# A nanobody on the helices of CheX

The patch of CheX that this nanobody covers is mostly helical, with a little loop at its margins. It mixes greasy phenylalanine, leucine and methionine side chains with polar ones such as glutamate, asparagine and glutamine. CheX is a chemotaxis protein, and this version comes from Sulfuricurvum sp.

The target sequence, which may be a single domain of the protein: MMLTYILKAAENFCIHQIRLPHQIITEFPKKRTLLAYLDIEAHDGEKYRTYIGCDETLLLCISEIFLGQEITDTETLRDMLLETTNMIVGSAKVLCEEDNCNTFNISTPHLLDSDSLDMPFDKYNTIHIADGEIFMALKAL

The starting nanobody (VHH): QVQLQESGGGLVQPGGSLRLSCAASGTSISLNPLGWYRQAPGKERELVASIFPFANTAYAESVEGRFTISRDNVKNTLYLQMNSLKPEDTAMYYCRDYVTDSWGQGTQVTVSS

This is the structural model for those sequences.
């Protein structure tokens, strides 16, 4: 299942990039969540929209890790959400290929201007890490 | 198999310049966030510069204005142009592909009189 690889990639992101303890839960995020999405196409022609969400506090932490400095502007946070989405789903593709699964192509990520999670997701998971949250979801297209 | 191979290190006098290269194979780096890190003896590995498909490039404060990160998608190669080198820049330099979580083996830069 595609979400399994995305979840594993998000866990690896927590372990290797953020380097703090994390916990997987099946509930929606409790904090305000900024969302991005990208579309994937499996080799069998199935298409999915993949969503990655983060709260603002965690995005600041991620940004400082990859930019090496404190940031104070919303535009940089939104760019780093796109980068986080790209990193997690791109890593999921690598994990899938290592397992000899039916791999997939990835589109460019885009921001959602809505922070509402009241949308028809097929599957989702949330990771708690420090006092932040990473949301990931999948919707068949 | 993804491999990253650094080159271009060496011995240089203070004020000199070097250009590091990181050749990637087994993956395309054109849309991947990438970084250069360095590790001086007895110190932790530290971020030097990052290049992103969607965000602006970023530099550690200690190298800003002196170092330039760039990539050549045709050659599938990441670069670090290092100008006005100082003895404190002496370190082993590593490239990293953030998507594949891959590191190169490193290239030594030594800035010495």
């Amino acid at each position: 299942m595609m979400l399994t690889y995305i979840l594993k990639a998000a866990e690896n992101f927590c372990i290797h990039q953020i380097r703090l303890p994390h916990q997987i839960i099946t509930e929606f995020p409790k904090k305000r969540t900024l969302l991005a999405y990208l579309d994937i196409e499996a080799h069998d022609g199935e298409k999915y929209r993949t969503y990655i969400g983060c709260d603002e506090t965690l995005l600041l932490c991620i940004s400082e890790i990859f930019l090496g400095q404190e940031i104070t502007d919303t535009e940089t946070l939104r760019d780093m959400l796109l980068e986080t989405t790209n990193m997690i789903v791109g890593s999921a593709k690598v994990l899938c290929e290592e397992d000899n699964c039916n791999t997939f192509n990835i589109s460019t990520p885009h921001l959602l201007d809505s922070d509402s999670l009241d949308m028809p997701f097929d599957k989702y998971n949330t990771i708690h890490i420090a006092d932040g949250e990473i949301f990931m979801a999948l919707k068949a297209l | 198999q993804v491999q990253l191979q650094e080159s271009g290190g060496g011995l240089v006098q203070p004020g000199g310049s070097l250009r590091l290269s990181c050749a990637a194979s087994g993956t395309s780096i054109s849309l991947n966030p990438l970084g250069w890190y360095r590790q001086a003896p007895g110190k932790e590995r530290e971020l030097v510069a990052s290049i992103f498909p969607f965000a602006n490039t970023a530099y550690a404060e200690s190298v800003e204005g002196r170092f330039t990160i760039s990539r050549d998608n045709v050659k599938n190669t990441l670069y670090l142009q290092m100008n006005s080198l100082k003895p404190e820049d002496t370190a082993m330099y590593y490239c990293r592909d953030y998507v594949t979580d891959s590191w190169g083996q490193g290239t030594q830069v030594t800035v010495s009189s």

Residues are numbered sequentially along each chain, without an antibody numbering scheme. Every structure and every change in binding described here comes from computation, and none from measurement. Each design is made from the best one so far, called the parent, and is compared with it. Mutations are always in the nanobody.

## CDR2 and its neighbor in CDR1

The first design combines F to N at position 54 with Y to S at position 59, and is predicted to diminish binding sharply. In the parent, F54 lies across the target's L82, E83, N86, T108 and P109, while Y59 only grazes the target's L67 and Q69. The mutant cannot be placed reliably, so its contacts are unknown. Trading the well-connected ring at 54 for a small amide is the likelier cause, but the paired mutations cannot be separated. Neither is kept.

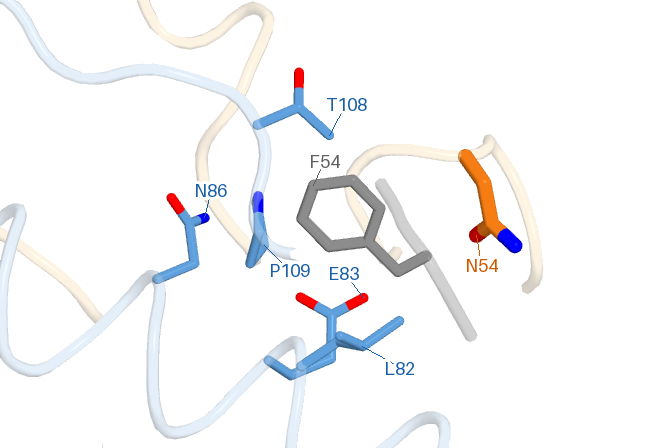
F to N at position 54, overlaid on the parent's pose near the target's L82, E83, N86, T108 and P109, with the old side chain gray, the new one orange and target residues blue. The close-ups each come from a single predicted structure, whose polar contacts are dashed; the text goes by what most predictions agree on, which may be fewer bonds.

P to L at position 53, also in CDR2, is predicted to boost binding. The proline rests against the target's E83, whereas the leucine makes a backbone hydrogen bond to it. Proline has no backbone NH, so replacing it plausibly supplies a donor for the glutamate, which the backbone of the nanobody's residues 54 and 55 already engages. The gain may therefore owe more to the backbone than to the leucine side chain. This design becomes the parent.

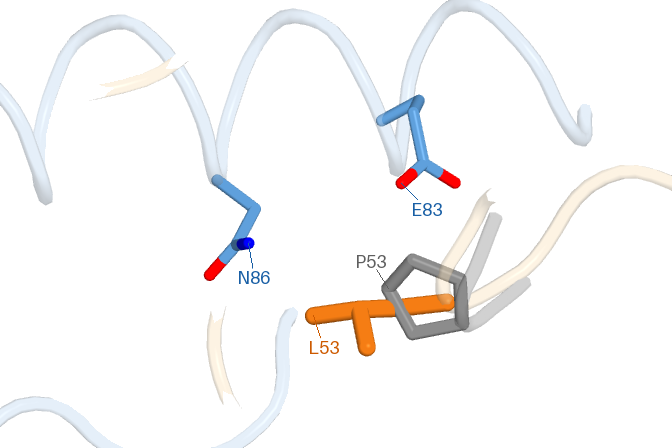
P to L at position 53, beside the target's E83 and N86.

Over in CDR1, P to Y at position 33 brings a large predicted loss of binding. The parent's P33 sits against the target's M87, a compact nonpolar ring meeting a nonpolar side chain. No trustworthy pose emerges with tyrosine, which may simply be too big for the space. The proline stays.

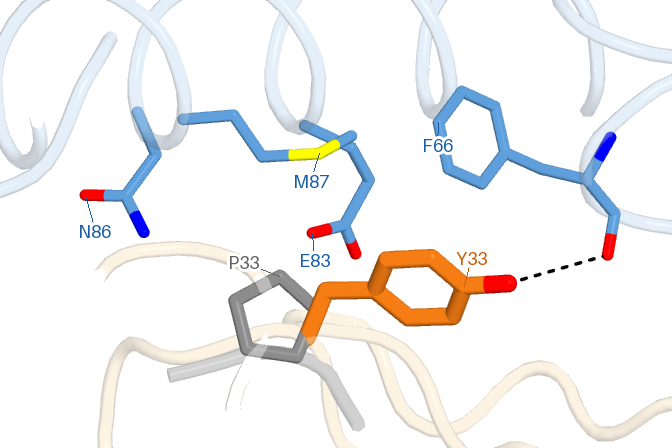
P to Y at position 33, with the target's F66, E83, N86 and M87.

With P to R at position 33, predicted binding again falls steeply, and the model cannot settle on a complex. Arginine might seem a good partner for the target's nearby E83, but it puts a long, charged side chain where proline touches M87. Like tyrosine, it also gives up proline's hold on the shape of the loop. The parent is unchanged.

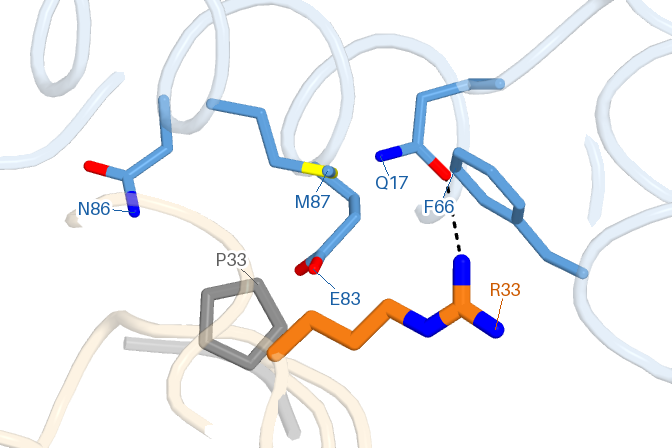
P to R at position 33, among the target's Q17, F66, E83, N86 and M87.

## The aromatic side chains of CDR3 and CDR2

Y to A at position 98, in CDR3, is expected to diminish binding greatly. The parent's tyrosine leans on the target's F66 and M87, and its backbone hydrogen bonds to the target's Q17. The alanine design has no dependable pose. A methyl group can cover little of that hydrophobic surface, which probably contributes to the loss, and the mutation is dropped.

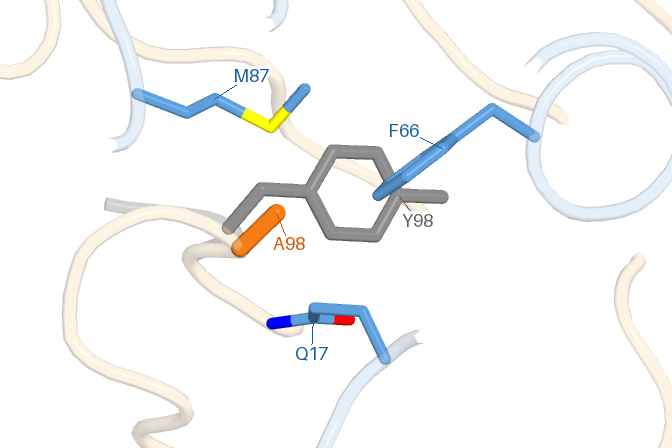
Y to A at position 98, facing the target's Q17, F66 and M87.

A large predicted drop also follows F to R at position 54, this time a lone mutation. The phenylalanine spans the target's surface from L82 to P109, and with arginine the binding mode becomes uncertain. Although the target's D79 and E83 offer negative charges nearby, a flexible cation appears to be a poor substitute for the flat ring. F54 remains in the parent.

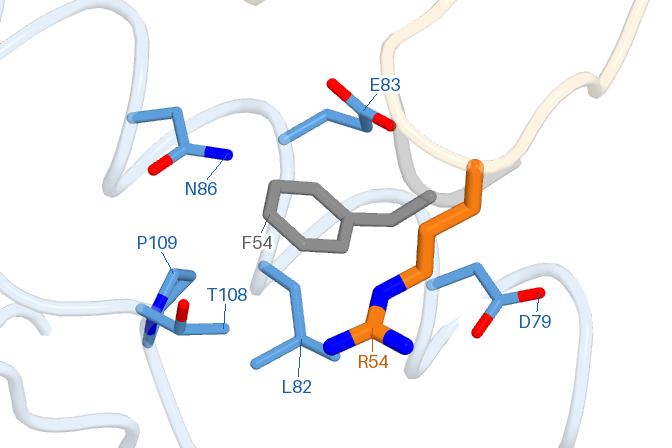
F to R at position 54, near the target's D79, L82, E83, N86, T108 and P109.

Changing F to N at position 52 is predicted to diminish binding severely. This CDR2 phenylalanine nestles among the target's F66, L67, M80 and E83, a largely hydrophobic cluster. The mutant yields no convincing complex to inspect, but a short polar amide would presumably leave those greasy side chains poorly covered. The design is set aside.

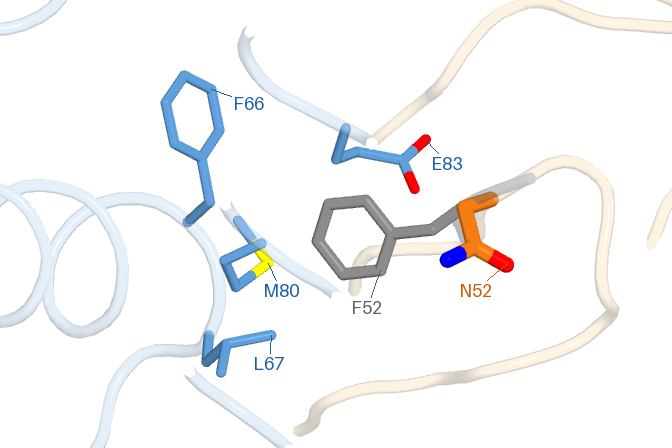
F to N at position 52, superimposed on the parent's pose with the target's F66, L67, M80 and E83.

## CDR3, from the target's H16 to its G90

D to L at position 101 gives a predicted boost in binding. The aspartate touches the target's H16, and the leucine reaches both H16 and Q17. Polar residues still have surfaces that a nonpolar group can rest on, such as the face of a histidine ring or the carbon stem of a glutamine. Leucine probably uses these without the cost of stripping water from a charge. L101 joins L53 in the new parent.

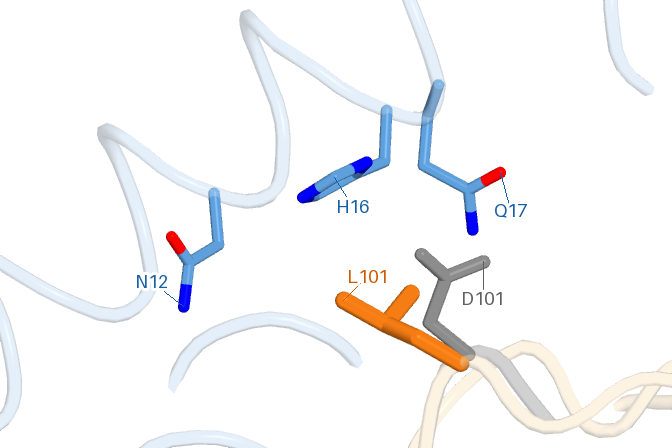
D to L at position 101, alongside the target's N12, H16 and Q17.

The next design pairs Y to K at position 98 with V to A at position 99, and its predicted binding is far weaker. In the parent, Y98 covers the target's F66 and M87, while V99 lies over the target's G90 and makes a backbone hydrogen bond to its S91. The mutant's pose is unresolved. A charge beside the hydrophobic patch could be responsible, as could the smaller side chain over the glycine, or both. Neither mutation goes forward.

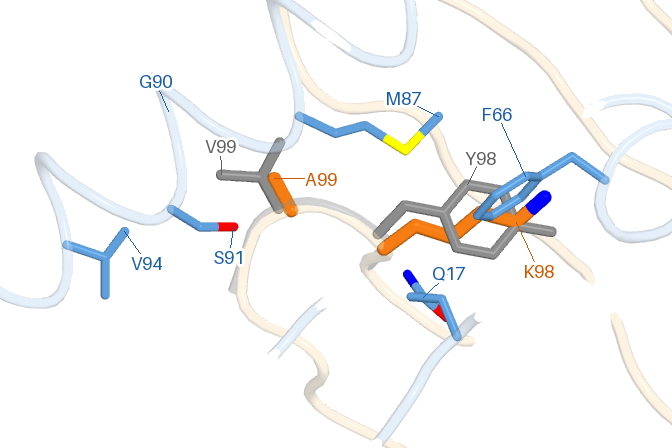
Y to K at position 98 and V to A at position 99, laid over the parent's pose with the target's Q17, F66, M87, G90, S91 and V94.

## Around the target's F66, E83 and M87

Together, F to Y at position 54 and T to S at position 57 are predicted to boost binding. The tyrosine keeps the phenylalanine's contacts with the target's L82, E83, N86 and P109, along with the backbone hydrogen bond to E83, but no longer touches T108. Position 57 has no consistent contact with CheX before or after. The ring is preserved, yet the contacts do not explain the gain, and neither mutation can take the credit alone. Both enter the parent.

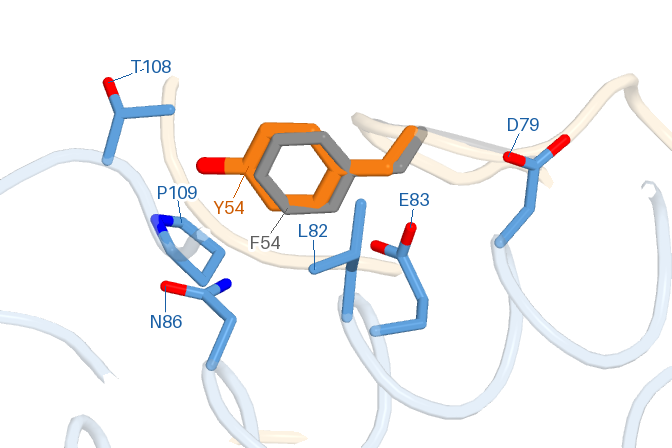
F to Y at position 54, with the target's D79, L82, E83, N86, T108 and P109.

Y to M at position 98 diminishes predicted binding. Methionine still reaches the target's F66 and M87, and its backbone makes a hydrogen bond to Q17 that the current parent lacks. The nanobody's V99 picks up M87, while its P33 loses a contact with E83. With the partners so similar, the difference may lie in fit, since a flexible chain is unlikely to match a broad, rigid ring. Tyrosine is retained.

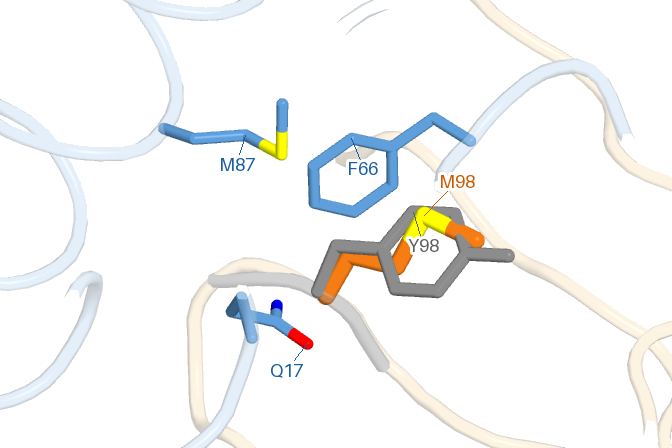
Y to M at position 98, next to the target's Q17, F66 and M87.

For Y to S at position 54, the prediction is a large loss of binding. Serine keeps the backbone hydrogen bond to the target's E83 and adds a side-chain one, but gives up the ring's packing against L82, E83, N86 and P109. Elsewhere, the nanobody's F52, L53 and R96 gain contacts with the target's M87, N86 and H16, respectively. Meanwhile its L31 loses a backbone hydrogen bond to N86, and its P33 and A55 let go of E83. New polar contacts apparently cannot replace the ring, in line with the arginine result here. The parent keeps Y54.

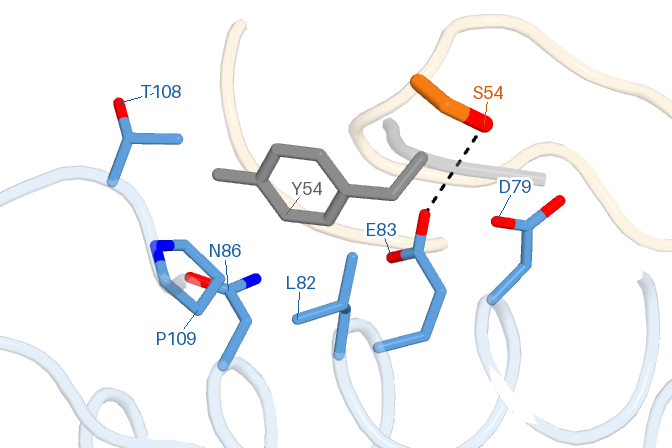
Y to S at position 54, beside the target's D79, L82, E83, N86, T108 and P109.

P to M at position 33 is predicted to diminish binding. Methionine holds on to proline's partners, the target's E83 and M87, and adds N86. However, the nanobody's L31 loses its backbone hydrogen bond to N86, its Y54 trades N86 for D79, and its L101 parts from H16. The longer side chain seems to nudge its neighbors out of place, so the extra contact comes at a price. As with tyrosine and arginine, the proline is preferred and stays.

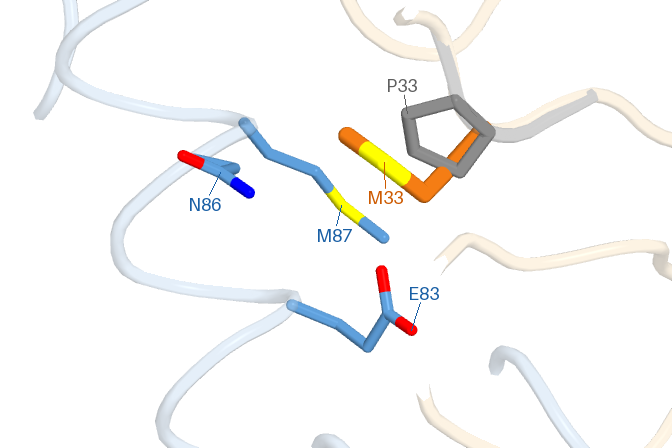
P to M at position 33, against the target's E83, N86 and M87.

Predicted binding drops sharply with A to L at position 58, in CDR2. Both side chains touch the target's L67, and the only contact lost is between the nanobody's P33 and the target's E83. That hardly accounts for so large an effect. Crowding near L67 is one possibility, and the parent keeps its alanine.

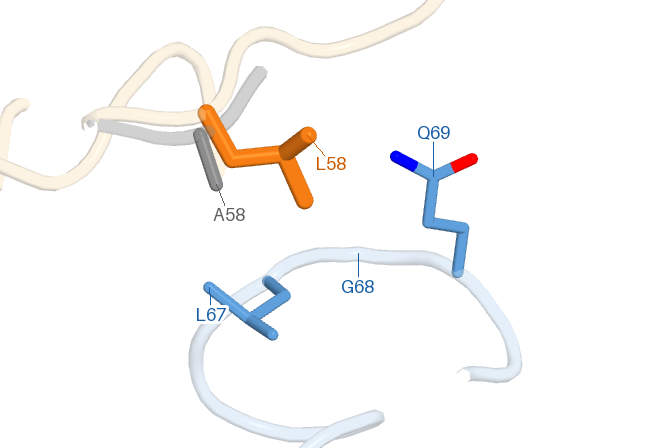
A to L at position 58, near the target's L67, G68 and Q69.

Y to S at position 98 is also expected to diminish binding. Serine stays in touch with the target's M87 and makes the backbone hydrogen bond to Q17, but loses F66. As in the methionine design, the nanobody's V99 gains M87 and its P33 loses E83. Removing the ring is again the likely cost, although the contacts do not reveal why serine is tolerated better than alanine was in an earlier parent. The mutation is not kept.

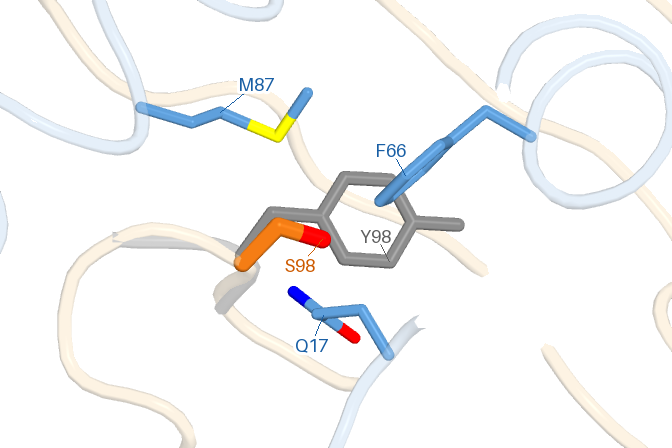
Y to S at position 98, with the target's Q17, F66 and M87.

## The assembled interface

The best design overall carries P to L at position 53, F to Y at position 54, T to S at position 57 and D to L at position 101. It is predicted to bind far better than the starting nanobody, and its interface is modelled with confidence.

Its sequence: QVQLQESGGGLVQPGGSLRLSCAASGTSISLNPLGWYRQAPGKERELVASIFLYANSAYAESVEGRFTISRDNVKNTLYLQMNSLKPEDTAMYYCRDYVTLSWGQGTQVTVSS

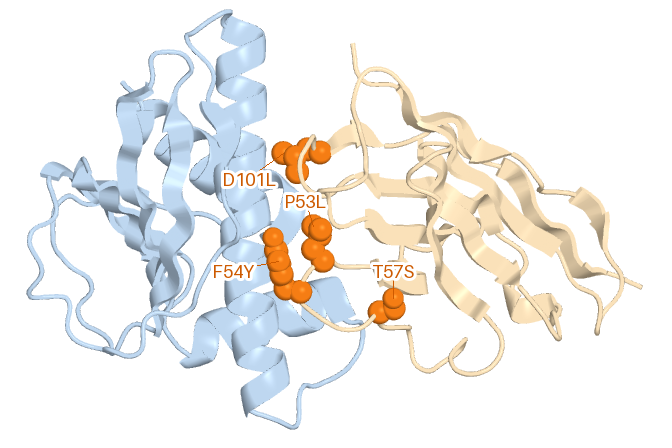
The whole final complex, with CheX in pale blue, the nanobody in pale orange and the side chains that differ from the start as orange spheres.

## What CheX wants from a binder

The predictions favor aromatic rings at three nanobody positions: phenylalanine at 52 against the target's F66, L67 and M80, tyrosine or phenylalanine at 54 between its L82 and P109, and tyrosine at 98 over its F66 and M87. Every design that removes one of these rings fares worse, even when it gains a hydrogen bond.

Around the rings, the models favor a CDR2 backbone free to hydrogen bond with the target's E83 from positions 53 to 55, with leucine preferred to proline at 53. They also prefer leucine to aspartate at 101, against the target's H16 and Q17. Hydrogen bonds from the nanobody's L31 to N86, S50 to F66 and R96 to Q17 appear in both the starting and final models, though those positions are untested.

The predictions argue against extra bulk at 33 and 58, where proline and alanine do best among the residues tried. They also argue against putting a small or charged side chain in place of a ring, even with an opposite charge nearby on the target.